Side chains at the interface of a minibinder

The target is a glyoxalase/bleomycin resistance/dioxygenase family protein from Pseudomonadota.

Target sequence: MKRFHVHVGVENLEQSIRFYSGLFGAEPTVRKTDYAKWLVEDPRLNFAISARGGRIGVNHLGLQADSANELAAVRERFAAADAAAVSDEPGARCCYVKSDKHWVTDPQGVAWEGYHTLGEVRHFDGDAPSAAPAACSTPGGAR

Starting binder sequence: QPLTELTPREFAERFLRLVREQFKRNPARNTERAREQYAEILGALFGAFFPFNDDAELLRRYRRRIRSIQ

Co-folded model of the target and the binder:
Amino acid sequence: MKRFHVHVGVENLEQSIRFYSGLFGAEPTVRKTDYAKWLVEDPRLNFAISARGGRIGVNHLGLQADSANELAAVRERFAAADAAAVSDEPGARCCYVKSDKHWVTDPQGVAWEGYHTLGEVRHFDGDAPSAAPAACSTPGGAR
Amino acid sequence: QPLTELTPREFAERFLRLVREQFKRNPARNTERAREQYAEILGALFGAFFPFNDDAELLRRYRRRIRSIQ
């Protein structure tokens, strides 16, 4: 069963954690120095925030798949929407996890992510410190 | 009150109250850009929590109230 995902870029992590913890009535499920995540079970929501100096506000929306088969179905839906715009990132490392990812950009420019988490990594963008921290997921990742 | 028992109106009201409290604590942060960002976030969360809500005016009204915080 898929989980809806929202990622918001924030300026002040501690302030934002207080805000969203108050809103959701729960502490973050995952808390790092530059990242926090709430896994809400009803509705099934993965709400994540990051404070990494990137764009502030809604960064992207998405669907978290529970299996590779479920992710493949999400990719098929993205391709049916706009096959030329689908971007693939197998084994992507971001947000303290390794995942298989697919992207599509909608007509309003909103990035939609479909992903399946494969495992955890130690740092925001992998198991080794990155020399250049990248904001995860640029909308329209067709480069 | 559990989050899953909030009506669409109660959820939107809680969100608006938290935004107002944040701007009261830090008035310099009450900018047009910040208000628009909160309105956008409310829209995303409202869609996740109330996908079958058929009162389209409710979300629009609360987003407008956020944009208008003094």
């Amino acid at each position: 069963m898929k989980r809806f995902h929202v990622h918001v870029g924030v300026e002040n992590l501690e302030q934002s954690i207080r805000f969203y913890s108050g809103l959701f009535g729960a502490e973050p499920t995952v808390r790092k120095t530059d990242y926090a995540k709430w896994l809400v079970e009803d509705p099934r929501l993965n709400f994540a925030i990051s404070a990494r100096g990137g764009r502030i506000g809604v960064n992207h929306l998405g669907l978290q798949a529970d299996s590779a088969n479920e992710l493949a179905a999400v990719r098929e839906r993205f391709a049916a929407a706009d096959a030329a715009a689908v971007s693939d990132e197998p084994g992507a490392r971001c947000c303290y996890v390794k995942s298989d990812k697919h992207w599509v950009t909608d007509p309003q420019g909103v990035a939609w992510e479909g992903y399946h988490t494969l495992g955890e990594v130690r740092h925001f963008d992998g198991d080794a410190p990155s020399a250049a921290p990248a904001a995860c997921s640029t909308p329209g990742g067709a480069r | 009150q559990p989050l899953t028992e909030l009506t669409p109106r109660e959820f939107a009201e809680r969100f608006l109250r938290l935004v107002r409290e944040q701007f009261k604590r830090n008035p310099a942060r009450n900018t047009e850009r910040a208000r628009e960002q909160y309105a956008e976030i409310l829209g995303a969360l409202f869609g996740a929590f109330f996908p079958f809500n058929d009162d389209a005016e409710l979300l629009r009204r609360y987003r407008r109230r956020i944009r208008s915080i003094q």

Every complex here is a computed model, and every binding outcome is a prediction, not a measurement.

The first round changes L to V at binder position 3. Is this variant going to bind the target worse?

Prediction: No, better. This loop residue rests against target F24 before and after, while binder Q37 gains a contact with target G57. The shorter side chain may let the binder settle differently, though the contacts offer no clear cause. The variant becomes the current lead.

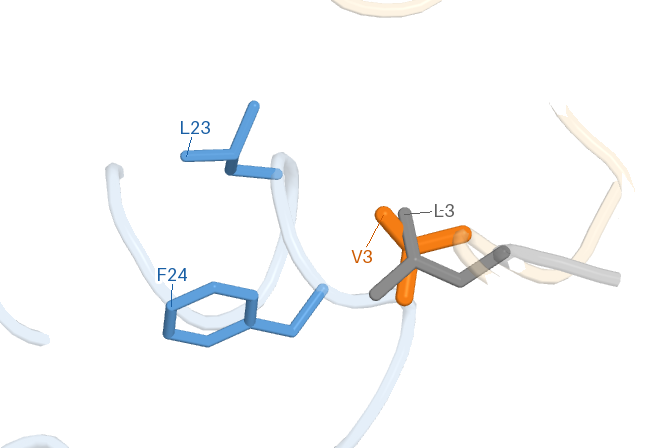
L to V at position 3 near target L23 and F24, with the old side chain gray, the new one orange and target residues blue. In every panel, a dashed line is a polar contact in that particular model; the text follows the consensus of the predictions, so the two can differ.

Does changing F to V at both positions 11 and 49 of the current lead damage the interface?

Prediction: Yes, binding likely suffers greatly. In the first helix, V11 only grazes target L23, which F11 covered. In the second, V49 keeps target P43 and L45 but loses F24. Contacts with target Q15, Y20 and G57 also disappear. Valine probably lacks the reach of the rings, and the pair is dropped.

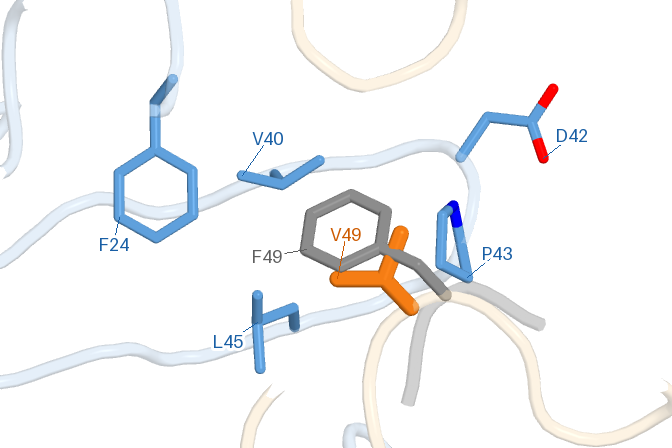
F to V at position 49, with target F24, P43 and L45.

Imagine the current lead with Q to V at position 22 and Q to H at position 37. How would its affinity compare?

Prediction: Far lower. Binder Q22 hydrogen bonds to target Q15, and binder Q37 to the backbone of target I56, whereas the variant cannot be placed reliably. Valine's side chain cannot hydrogen bond and histidine has a different geometry, so either could be responsible. Neither is kept.

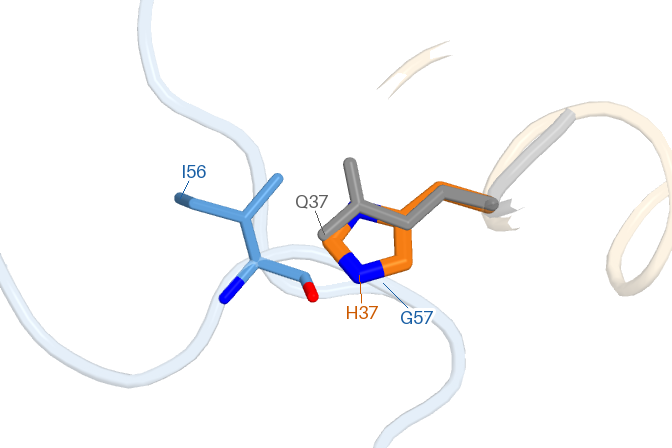
Q to H at position 37, beside target I56 and G57.

Is a variant with L to F at position 18 and L to K at position 45 going to bind worse?

Prediction: Yes, far worse. In the current lead, L18 lies against target F19 and L23, and binder L45 against target F24 and F47. The variant finds no convincing position. Burying a lysine among aromatic rings is a plausible cost, though the larger F18 may contribute. The current lead stands.

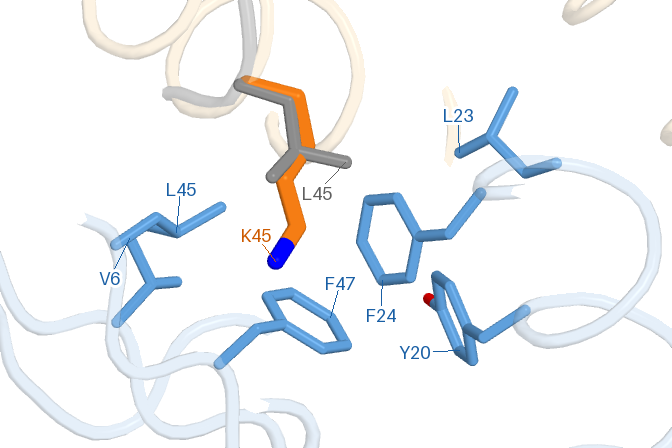
L to K at position 45, overlaid on the earlier design's pose, with target Y20, F24 and F47.

Can you tell whether F to K at position 11, with F to L at position 49, harms the interface?

Prediction: Binding likely suffers badly. The binder gives up the rings that meet target L23 and F24, and its placement becomes uncertain. This pair is discarded too. Having now replaced both rings twice, we can suspect that at least one matters, without knowing which.

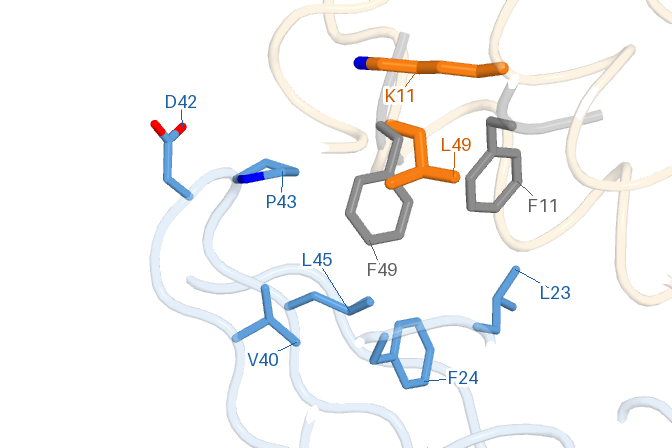
F to K at position 11 and F to L at position 49, near target L23, F24 and P43.

Suppose the only difference from the current lead is A to T at position 48. What happens to affinity?

Prediction: It falls sharply. A48, in the binder's second helix, touches target F4, and with threonine no dependable complex emerges. Here a single substitution is responsible, suggesting that the spot has little room for a branched, partly polar side chain. Alanine stays.

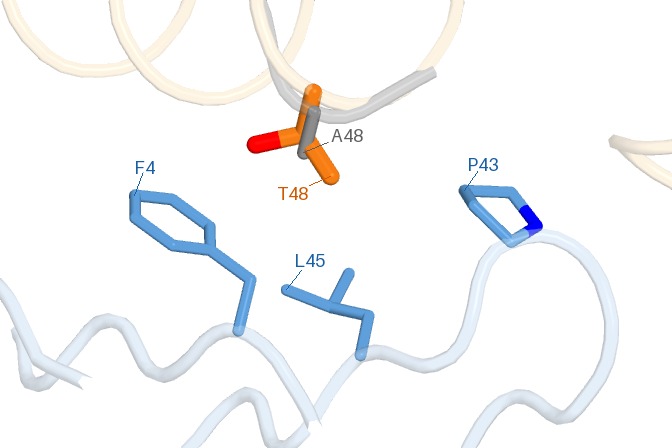
A to T at position 48, with target F4, P43 and L45.

Will R to W at position 25, together with L to Y at position 45, make binding worse?

Prediction: Yes, much worse. Binder R25 sits near the like-charged target R18, so replacing it might seem helpful, but the variant has no trustworthy bound arrangement. Tyrosine may crowd target F24 and F47 where leucine fits, or tryptophan may bring its own trouble. Both are set aside.

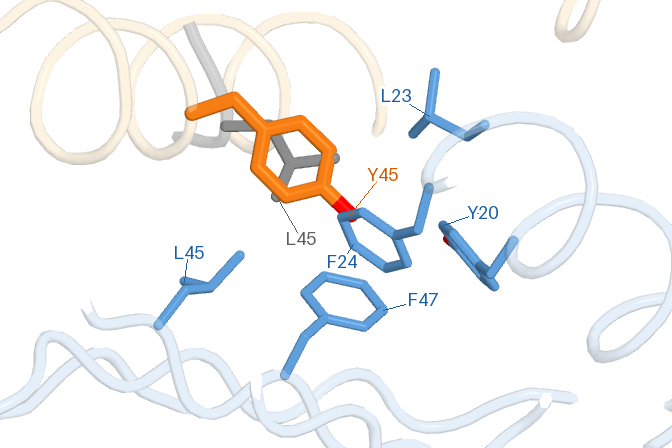
L to Y at position 45, among target Y20, F24 and F47.

Do V to G at position 3 and Y to V at position 38 damage the interface?

Prediction: Yes, probably severely. Binder V3 contacts target F24, and Y38, in the second helix, contacts target F19. The new contacts cannot be read with confidence. Both substitutions remove nonpolar surface, and glycine may also loosen the loop. The current lead is unchanged.

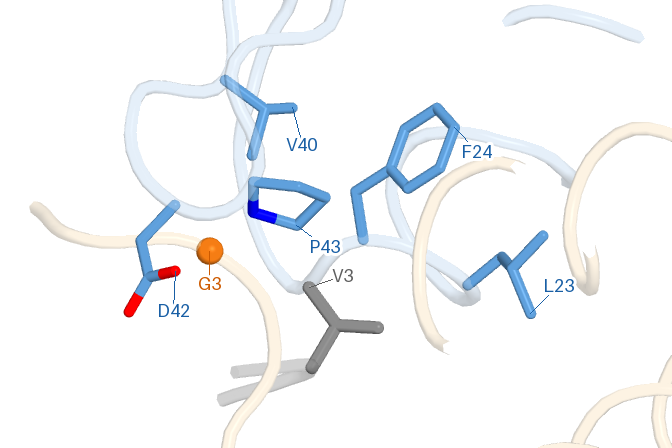
V to G at position 3, overlaid on the earlier design's pose, near target F24 and D42.

Picture the current lead with F to W at both positions 15 and 49. How would its affinity compare?

Prediction: Much lower. Binder F15 nestles against target F19 and L23, and binder F49 against target F24, P43 and L45. With tryptophans, the model cannot settle on a placement. Being aromatic is apparently not enough, and at least one site may be too tight. The phenylalanines remain.

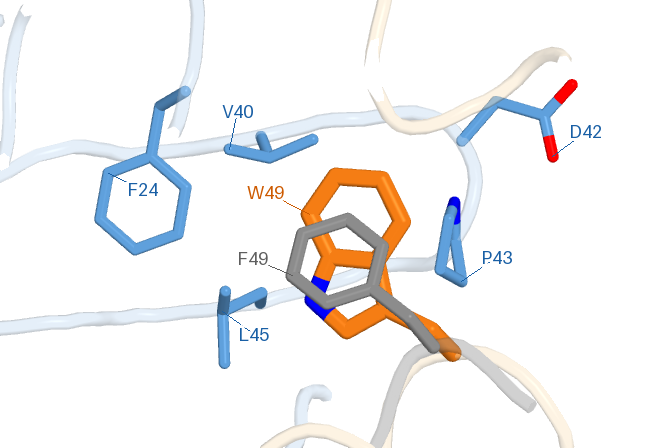
F to W at position 49, with target F24, V40, P43 and L45.

This round changes Q to E at position 22 and F to E at position 52. Is the variant going to bind worse?

Prediction: No, better. Binder E22 keeps the hydrogen bond to target Q15, and loop position 52 has no lasting target contact either way. Binder R25 now touches target R18 and binder R29 touches target Q15, while binder A44 leaves target V6. A negative charge near target R18 may help, as may a more polar loop. Both substitutions enter the current lead.

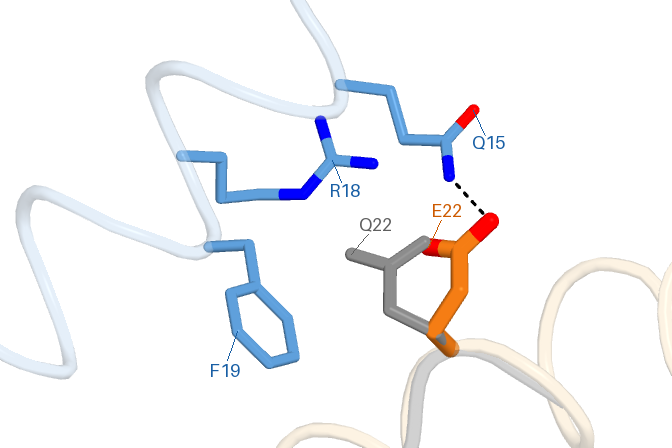
Q to E at position 22, beside target Q15, R18 and F19.

Would L to R at position 18, with V to F at position 19, hurt the interface?

Prediction: Yes, binding likely suffers greatly. The new arginine keeps leucine's contacts with target F19 and L23, adds target G22, and hydrogen bonds to the target backbone at R18 and F19. But the new phenylalanine scarcely meets target F19, where valine sat, and binder R25 loses its packing against target R18. Added hydrogen bonds need not outweigh a poorer fit, it seems. Neither is retained.

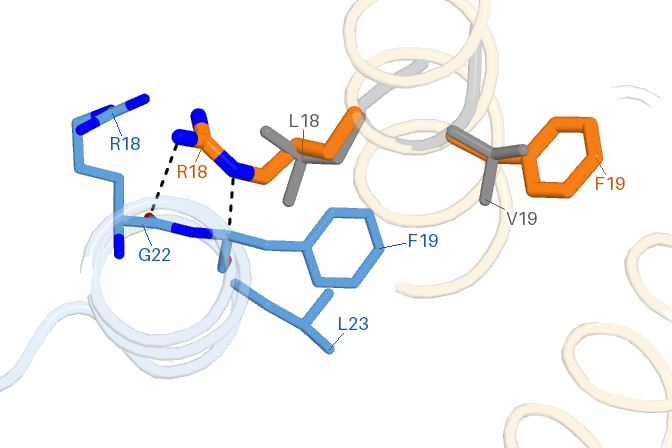
L to R at position 18 and V to F at position 19, facing target R18, F19, G22 and L23.

Imagine only F to Y at position 15 and L to V at position 18. Where would affinity stand against the current lead?

Prediction: Far below it. Binder F15 and L18 both cover target F19 and L23, and the variant has no reliable docked position. A buried hydroxyl, a gap left by valine, or both could explain this. The current lead holds.

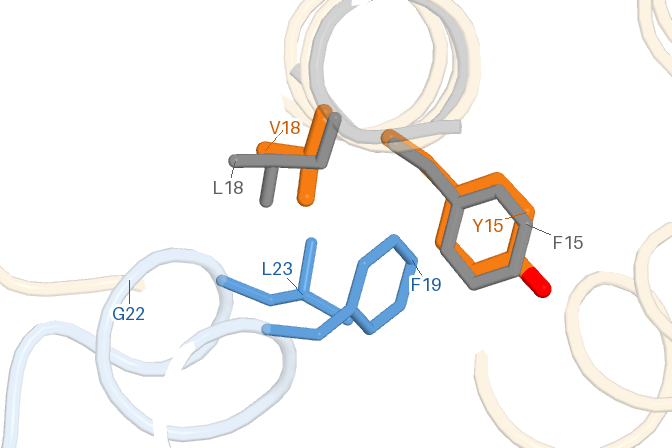
F to Y at position 15 and L to V at position 18, with target F19, G22 and L23.

Is the variant with R to Y at position 14 going to bind worse?

Prediction: Yes, far worse. R14, in the binder's first helix, lies along target L23 and hydrogen bonds to the backbone of target G22 and L23. With tyrosine, the binding arrangement is unresolved. A rigid ring may not fit where a flexible chain does, and arginine is kept.

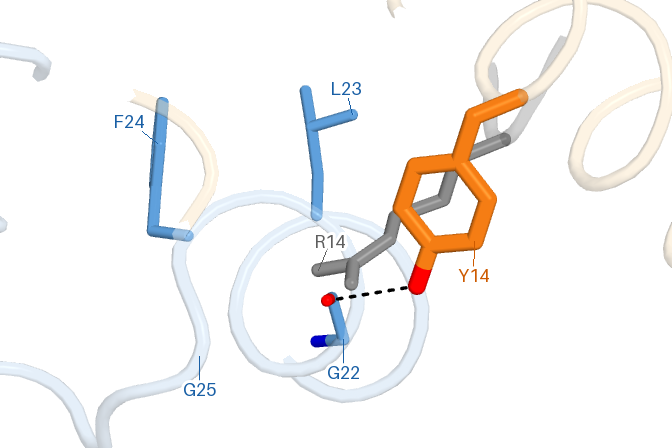
R to Y at position 14, near target G22, L23, F24 and G25.

Can you say whether Q to N at position 37, with N to P at position 53, damages the interface?

Prediction: No, it likely benefits binding. Binder N37 keeps the hydrogen bond to the target I56 backbone and the contact with target G57, but no longer packs against I56. Binder R25 and R29 also lose their packing with the target. Position 53 makes no stable target contact, though proline might stiffen its loop. The contacts do not explain the gain, and both substitutions join the current lead.

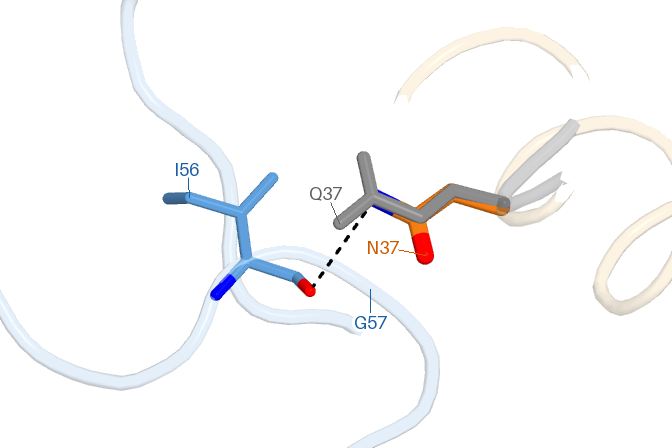
Q to N at position 37, beside target I56 and G57.

Now let the current lead differ only by N to E at position 37. How would affinity compare?

Prediction: Lower. Binder E37 touches target I56 and G57 but loses the backbone hydrogen bond, plausibly because a carboxylate cannot donate one as an amide can. New contacts from binder L18 to target G22 and binder R25 to target R18 apparently do not compensate. Asparagine stays.

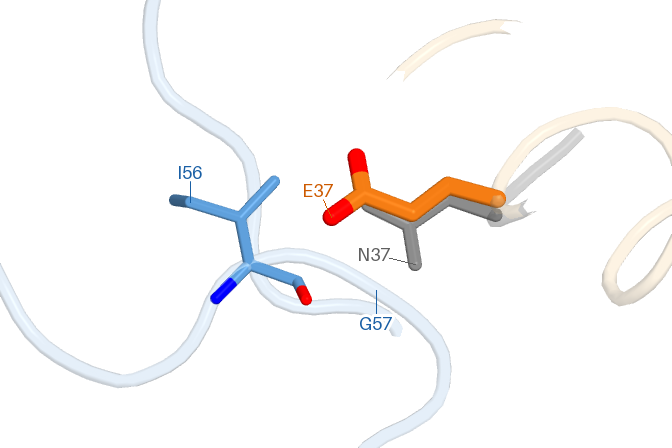
N to E at position 37, with target I56 and G57.

Will R to L at position 14, with E to F at position 40, bind the target worse?

Prediction: No, about equally. Binder L14 still touches target L23, without arginine's hydrogen bond. In the second helix, F40 rests on target V58, which E40 only brushed, and I41 trades target Y20 for V58. Binder E22 loses its hold on target Q15. Gains and losses may cancel, and the current lead is not replaced.

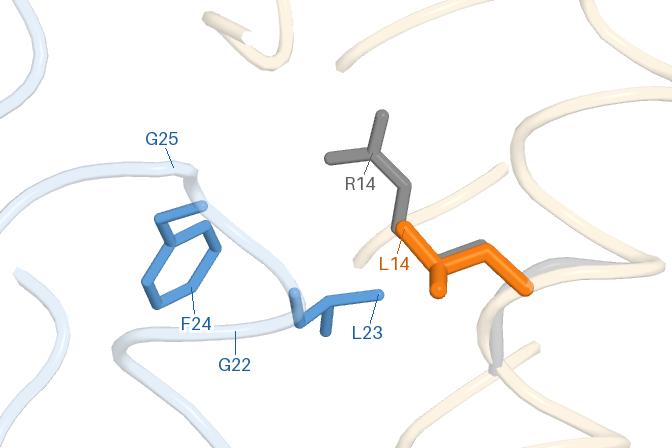
R to L at position 14, near target G22, L23, F24 and G25.

The best design overall carries L to V at position 3, Q to E at 22, Q to N at 37, F to E at 52 and N to P at 53. It is predicted to bind far better than the start, with a confidently modelled interface.

Final binder sequence: QPVTELTPREFAERFLRLVREEFKRNPARNTERARENYAEILGALFGAFFPEPDDAELLRRYRRRIRSIQ

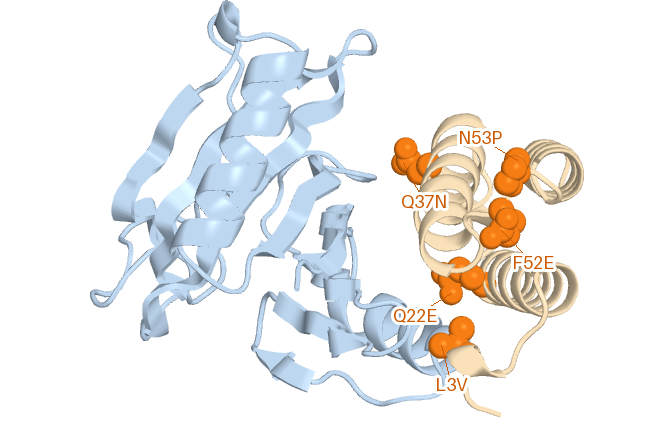
The whole final complex, with the target pale blue, the binder pale orange and side chains that differ from the start as orange spheres.

What, then, does this target want? The predictions favor closely fitted, largely nonpolar side chains. Binder F11, F15, L18, V19 and Y38 cover target F19 and L23, binder V3, L45 and F49 gather around target F24, and the small binder A48 meets target F4.

Around that core, they favor an amide at binder position 37 that reaches the target I56 backbone, and glutamate at 22 facing target Q15. E22 arrives with E52, and N37 with P53, so each pair shares its credit. Binder position 14 suits arginine and tolerates leucine alongside F40.

The predictions argue against tyrosine at binder position 14, glutamate at 37 and threonine at 48, each tested alone. From paired substitutions, they also disfavor trimming the core's aromatic rings, enlarging its helical side chains or putting charge among them.